The target is L-ribulose-5-phosphate 3-epimerase UlaE, an enzyme of bacterial ascorbate breakdown. The site is a patch of helices and loops where hydrophobic side chains lie among charged ones, and the binder is a 65-residue minibinder.

Target sequence: MLSKQIPLGIYEKALPAGECWLERLQLAKTLGFDFVEMSVDETDDRLSRLNWSREQRLALVNAIVETGVRVPSMCLSAHRRFPLGSEDDAVRAQGLEIMRKAIQFAQDVGIRVIQLAGYDVYYQEANNETRRRFRDGLKESVEMASRAQVTLAMEIMDYPLMSSISKALGYAHYLNNPWFQLYPDIGNLSAWDNDVQMELQAGIGHIVAVHVKDTKPGVFKNVPFGEGVVDFERCFETLKQSGYCGPYLIEMWSETAEDPAAEVAKARDWVKARMAKAGMVEAA

Starting binder: MKKIARYEIEFIPNGKTFTKEVLDDKSDENESKEAKKEKREIFYKLKDDEGFYIAVELIEEFEVE

Co-folded model of the target and the binder:
Amino acid sequence: MLSKQIPLGIYEKALPAGECWLERLQLAKTLGFDFVEMSVDETDDRLSRLNWSREQRLALVNAIVETGVRVPSMCLSAHRRFPLGSEDDAVRAQGLEIMRKAIQFAQDVGIRVIQLAGYDVYYQEANNETRRRFRDGLKESVEMASRAQVTLAMEIMDYPLMSSISKALGYAHYLNNPWFQLYPDIGNLSAWDNDVQMELQAGIGHIVAVHVKDTKPGVFKNVPFGEGVVDFERCFETLKQSGYCGPYLIEMWSETAEDPAAEVAKARDWVKARMAKAGMVEAA
Amino acid sequence: MKKIARYEIEFIPNGKTFTKEVLDDKSDENESKEAKKEKREIFYKLKDDEGFYIAVELIEEFEVE
């Protein structure tokens, strides 16, 4: 007996910038979201969260308890700067250390899904060696995550290595570990001229969450909802009809807008309208 | 400089593995239209089989002329 309401969350970078998680979660609650996804990206500020003290981690947990808004997942994009496929052994070692710290952080604050970046390298040209190093690094990472009972979930990216769910399933098959799963972004999936409905169906049983944003070919960020090429209604229909009942996360970058809450509310209402047309939520 | 990627598409219906090798022109960093077409055709042919699994693996990448 599944809930009639699909869990709907919002990306941290959609909400006002700052480090007060109580305020961030209070705003997410006011806007009607079930959860917020934390960003740990390549910037020094967000990456430094992995070094938070016990007191700082407890403050986040207390904010979750006080508001009732969950933080169940982390988008870990720091590997853009410190990739697991790096041919520089020192950089690659930093990437593995970041993975270890992220898994420990997730345990400490109750995050259970870490979304992984689907690139072997980002700021250098990829080759067979960077792909081999990435595969080995993922295997090591999944072994750590499995011991911590944290799911690592591969995103579909703005990068060719991981441009489709079927490519991500190749890694899932190789790793052969239930603590490695998929966390597709239907915007990125749609931007690559994929058979999106086929790809979504192929991923059923491995999809643990879904990023929701609009895109155009070659434009992976900051496309207003309704102005891109993503067929949201059809994507939601396919996921629902295939038995997916997990969460959806609206990914936006409105943190520095004049009125982030207004931008988020507009996007929320737009996405919910498409979900309703697909039969995922009850009409008002 | 043009790069060619060799992909392996694996399907595991009913305990049998079907493997298809597809040469893919990676000059634009994407799967070719032919590779995507092949993947689609095999998927829809086999999707209702018990134990069906589709995976795409990059086997090698090499430069041509």

All structures and binding outcomes here are computed, not measured.

The starting binder, our first working design, docks mainly through helix 1 and strand 3. The helix lies against target D195, M198, E199 and A202, while the strand runs past target H173, L169, S166 and R131. Each variant is made from the working design and compared with it.

We begin with K39→L in helix 1. The lysine hydrogen-bonds to target S166, rests against M198 and forms a salt bridge with E199. Introducing this mutation sharply decreases predicted affinity. The variant has no reliable docking position, probably because leucine keeps the hydrocarbon but lacks the amine that the polar contacts need.

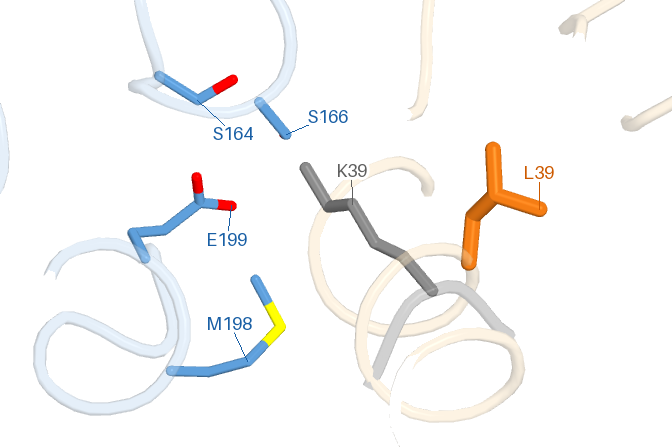
K39→L overlaid on the earlier pose near target S166, M198 and E199, with the old side chain gray, the new one orange and target residues blue. Throughout, dashed lines are the polar contacts of just the one model drawn; the text goes by what most predictions agree on, which may be fewer bonds.

The next variant pairs I12→E in strand 1 with F43→E in helix 1. I12 grazes target H173, whereas F43 lies against target M198, Q201 and A202. Applied to this binder, the pair is predicted to be very detrimental to binding. No convincing complex emerges. A carboxylate on that largely nonpolar patch is the likelier culprit, though the mutations are not separated.

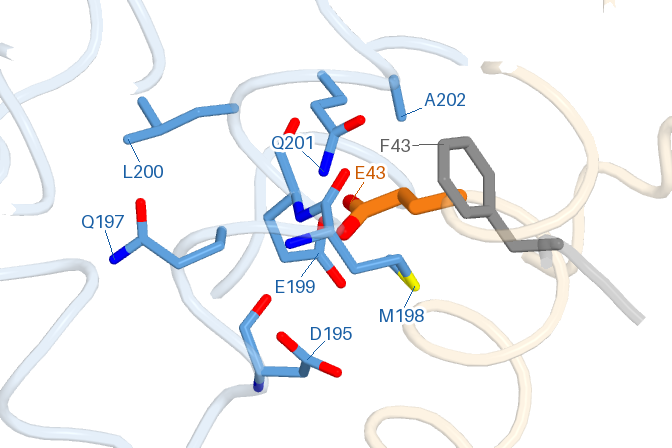
F43→E overlaid on the earlier pose, with target M198, Q201 and A202.

L58→I alters a strand 3 residue that leans on target R131. The change badly hurts modelled binding, and the binder's placement becomes uncertain. Since the two residues are isomers, I suspect shape: isoleucine branches next to the backbone and may fit poorly along the arginine.

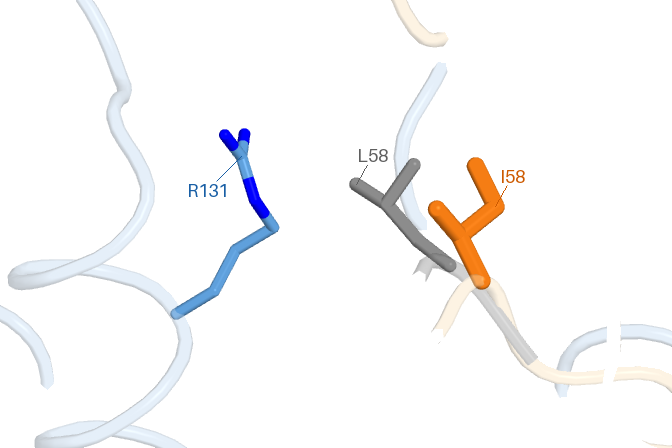
L58→I overlaid on the earlier pose beside target R131.

V56→I is also in strand 3, where the valine makes a backbone-to-backbone hydrogen bond with target S166 and sits against S166 and K167. Per the model, the mutation probably lowers affinity. The binder no longer settles into a clear position; perhaps the extra carbon crowds a spot where the backbones must approach closely.

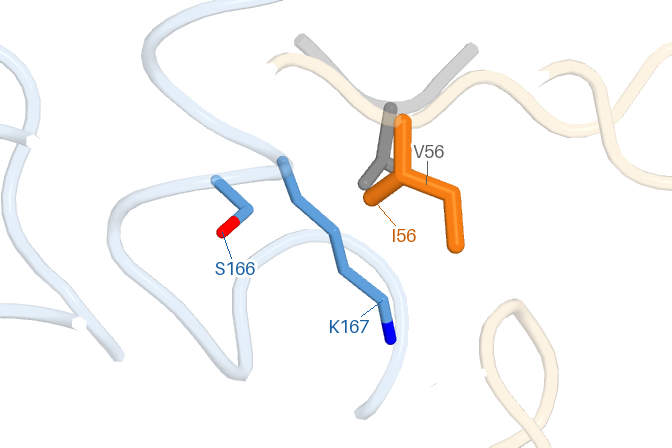
V56→I with target S166 and K167.

P13→L changes a strand 1 residue with no lasting target contact. This variant has much higher predicted affinity and becomes the working design. The leucine also stays off the target, but binder Y44 gains a hydrogen bond to target D195, and binder E57 a salt bridge to target R135. Replacing proline restores a backbone NH, which could regularize the sheet and improve the fit indirectly.

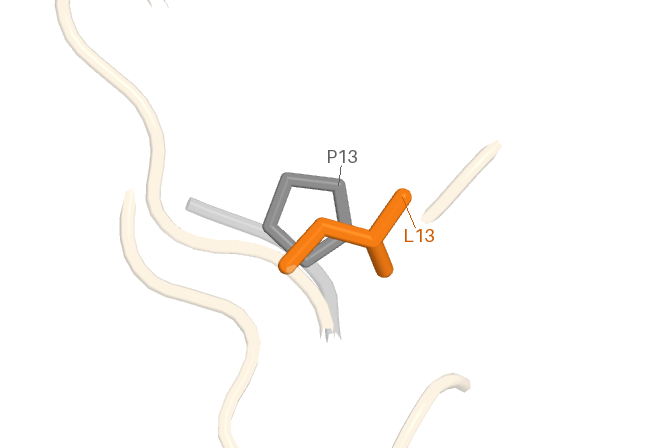
P13→L, with no target residue close enough to draw.

Next come E10→L in strand 1 and A55→R in strand 3. E10 touches and hydrogen-bonds to target H173, and A55 sits on target L169. Together they likely make a far looser binder than the working design. R55 reaches target L169, G170 and H173, hydrogen-bonding to the histidine, but L10 loses hold of the target. Binder I12 also leaves H173, and binder Y53 loses its bond to that residue's backbone. The arginine may displace better contacts than it makes, although either mutation could be responsible.

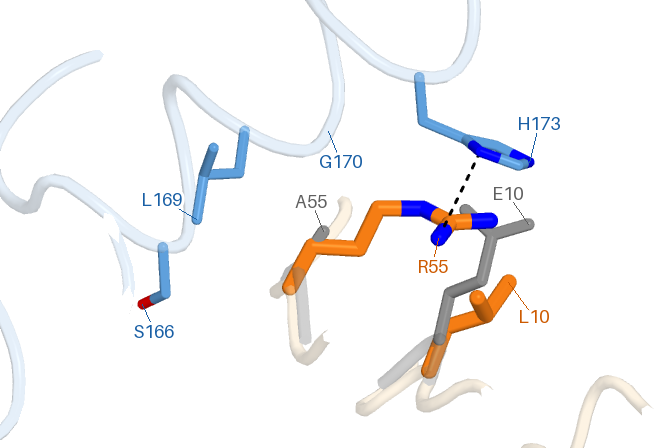
A55→R and E10→L with target S166, L169, G170 and H173.

K39→D and Y44→V both fall in helix 1. K39 still engages target S166, M198 and E199, while Y44 lies against target M198 and D195, hydrogen-bonding to the latter. Introducing the pair greatly decreases computed affinity and leaves no dependable pose. Aspartate would plausibly repel E199, and valine has neither the tyrosine's reach nor its hydroxyl.

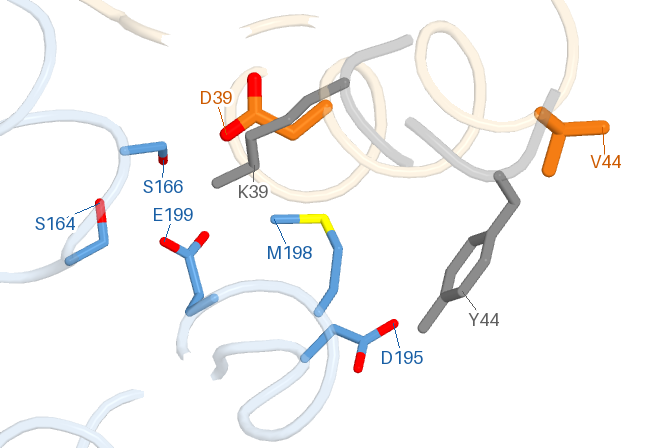
K39→D and Y44→V overlaid on the earlier pose, with target S166, D195, M198 and E199.

E8→R in strand 1 and L46→N in helix 1 replace residues that make no consistent contact with the target. The pair is predicted to be beneficial for binding, and both join P13→L in the working design. Neither new side chain engages the target, and binder E10 and I12 actually lose their packing against target H173. The contacts do not explain this gain.

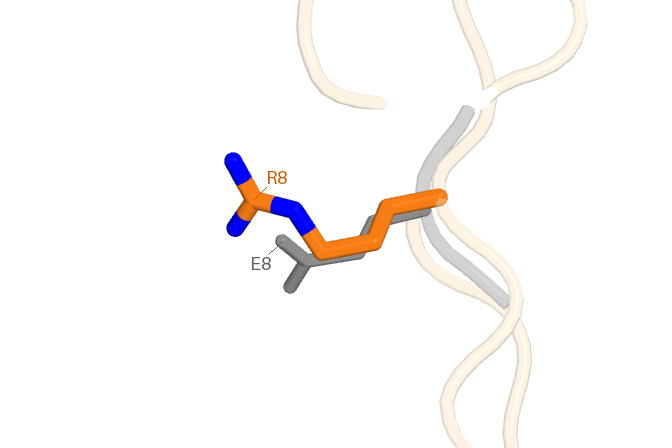
E8→R, with no target residue near enough to show.

F43→L returns to the helix 1 ring covering target M198, Q201 and A202. The change severely hurts predicted binding, and no well-defined complex forms. Leucine is still hydrophobic, so greasiness alone seems insufficient. A need for the broad, flat ring would fit both this result and the earlier glutamate variant.

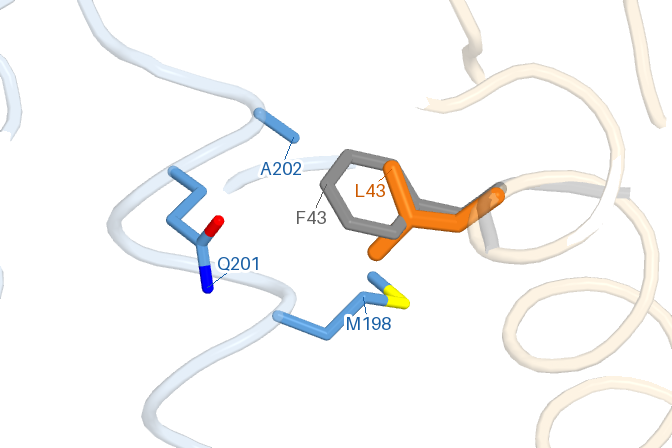
F43→L overlaid on the earlier pose against target M198, Q201 and A202.

Y53→R, I54→P and L58→M all lie in strand 3. Y53 hydrogen-bonds to the backbone of target L169 and H173 and nestles against them and H206. I54 skims target S166, L169 and A202, and L58 rests on target R131. Per the model, the combination probably lowers affinity a great deal. R53 merely brushes H206, P54 sits against A202, and M58 makes no sustained contact. Losing the tyrosine's contacts and putting proline in a strand could both be costly, but I cannot apportion the blame.

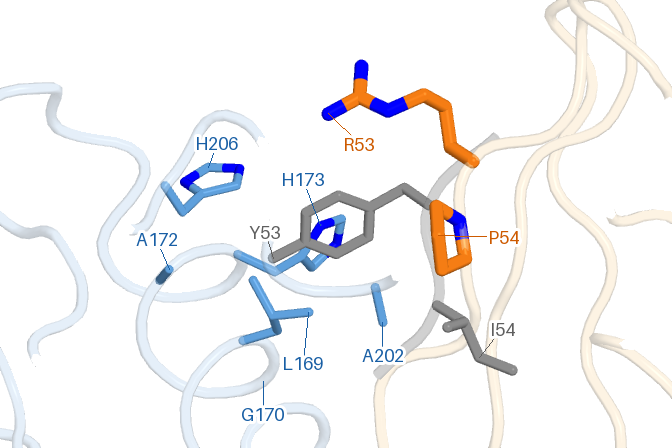
Y53→R and I54→P with target L169, H173, A202 and H206.

Another variant combines K39→E in helix 1, K47→N in a loop and E61→V in strand 3. K39 holds target S166, M198 and E199, while K47 and E61 only graze target Q201 and R131, respectively. Its predicted affinity is far lower than the working design's, and its placement is unresolved. Repulsion from E199 is a reasonable guess, consistent with the poor showing of the other variants lacking this lysine.

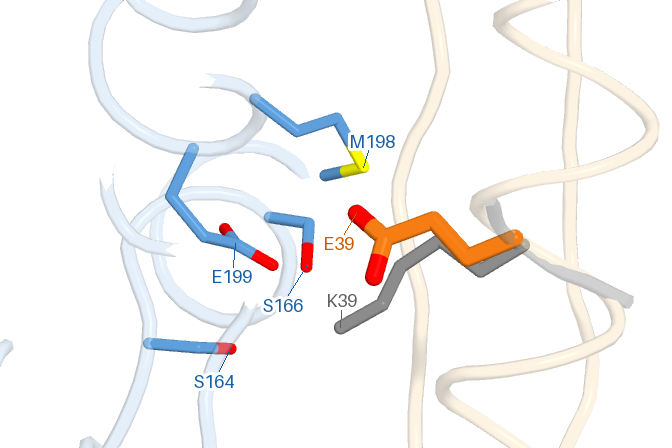
K39→E overlaid on the earlier pose, with target S166, M198 and E199.

The loop mutations D28→E and N30→K come with R40→S in helix 1. D28 has no regular partner, N30 brushes target D193, and R40 lies against target D195 in a salt bridge. The set likely makes the binder looser. E28 remains unengaged, K30 meets target W192, and S40 hydrogen-bonds to D195. Binder K36 gains packing against D193, but binder Y44 stops packing against D195 and binder E57 loses its bridge to target R135. Giving up the charge pair at D195 may outweigh the gains.

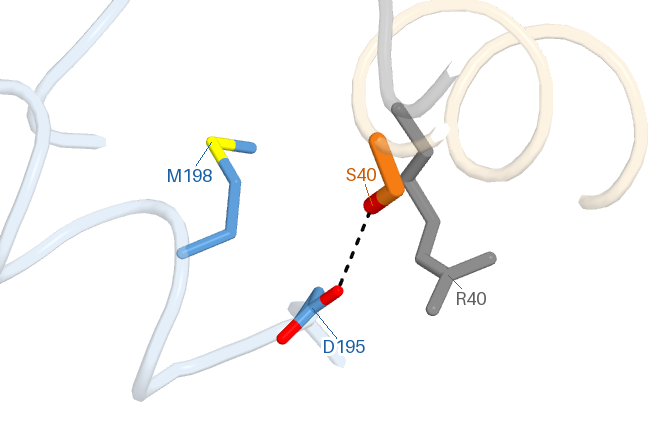
R40→S with target D195 and M198.

E29→N, N30→D and E31→K alter the same loop. E29 lightly touches target P160 and W192, N30 grazes target D193, and E31 rests on target K167. Introducing them leaves predicted affinity about unchanged, so they are not kept. D30 hydrogen-bonds to target S163, forms a salt bridge with K167 and lies against W192. However, N29 only skims W192, K31 disengages, and binder E57 loses its bridge to target R135. Gains and losses appear to cancel.

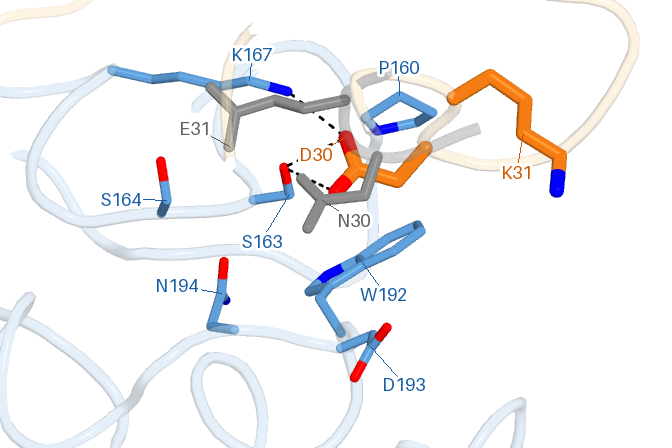
N30→D and E31→K with target S163, K167, W192 and D193.

E10→I in strand 1, E29→D in the loop and L58→F in strand 3 are spread across the interface. E10 now just brushes target H173, E29 skims target P160 and W192, and L58 leans on target R131. Applied together, they are predicted to benefit binding and are carried forward. I10 settles against H173, while D29 contacts W192 and makes backbone hydrogen bonds to target S163 and K167. F58 stays on R131, where a ring could stack against the guanidinium group. Binder N30 gains contact with P160, although binder E57 loses its bridge to target R135. Any of these mutations might account for the improvement.

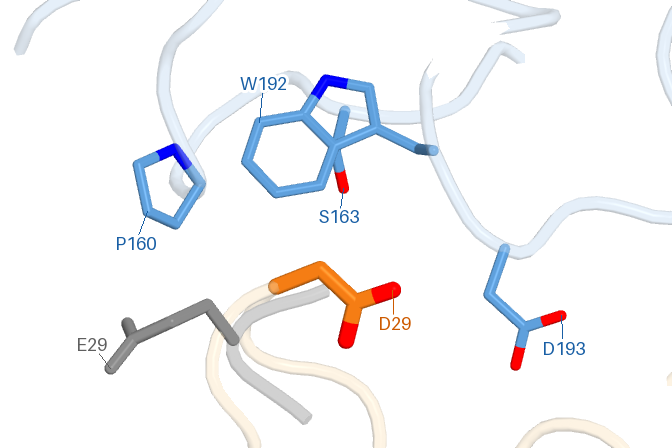
E29→D with target P160, S163, W192 and D193.

This last variant is the best overall. It carries E8→R, E10→I, P13→L, E29→D, L46→N and L58→F, has a confidently modelled interface, and is predicted to bind far better than the start.

Final binder: MKKIARYRIIFILNGKTFTKEVLDDKSDDNESKEAKKEKREIFYKNKDDEGFYIAVEFIEEFEVE

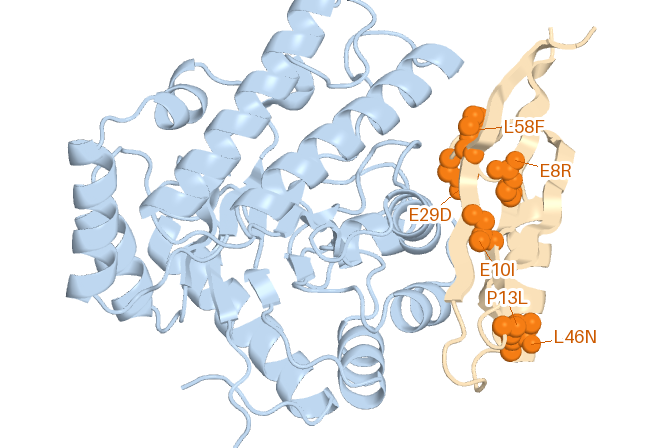
The final complex, with the target pale blue, the binder pale orange and side chains that differ from the start as orange spheres.

For this target, the predictions favor a helix that combines positive charges with aromatic rings: binder K39 facing target S166 and E199, binder K36 and R40 facing target D193 and D195, and binder F43 and Y44 around target M198. The evidence is most direct for K39 and F43, each of which was mutated alone. Along strand 3, they favor tyrosine at 53 against target L169 and H173, compact residues at 55 and 56, and leucine or phenylalanine at 58 against target R131.

Away from the interface, leucine is strongly preferred to proline at binder position 13, while R8, I10, D29 and N46 have support only in combination. The predictions argue against acidic residues at 39 or 43, leucine at either, and isoleucine at 56 or 58. More tentatively, they also discourage shortening R40 or Y44, replacing Y53, or placing proline at 54 or arginine at 55.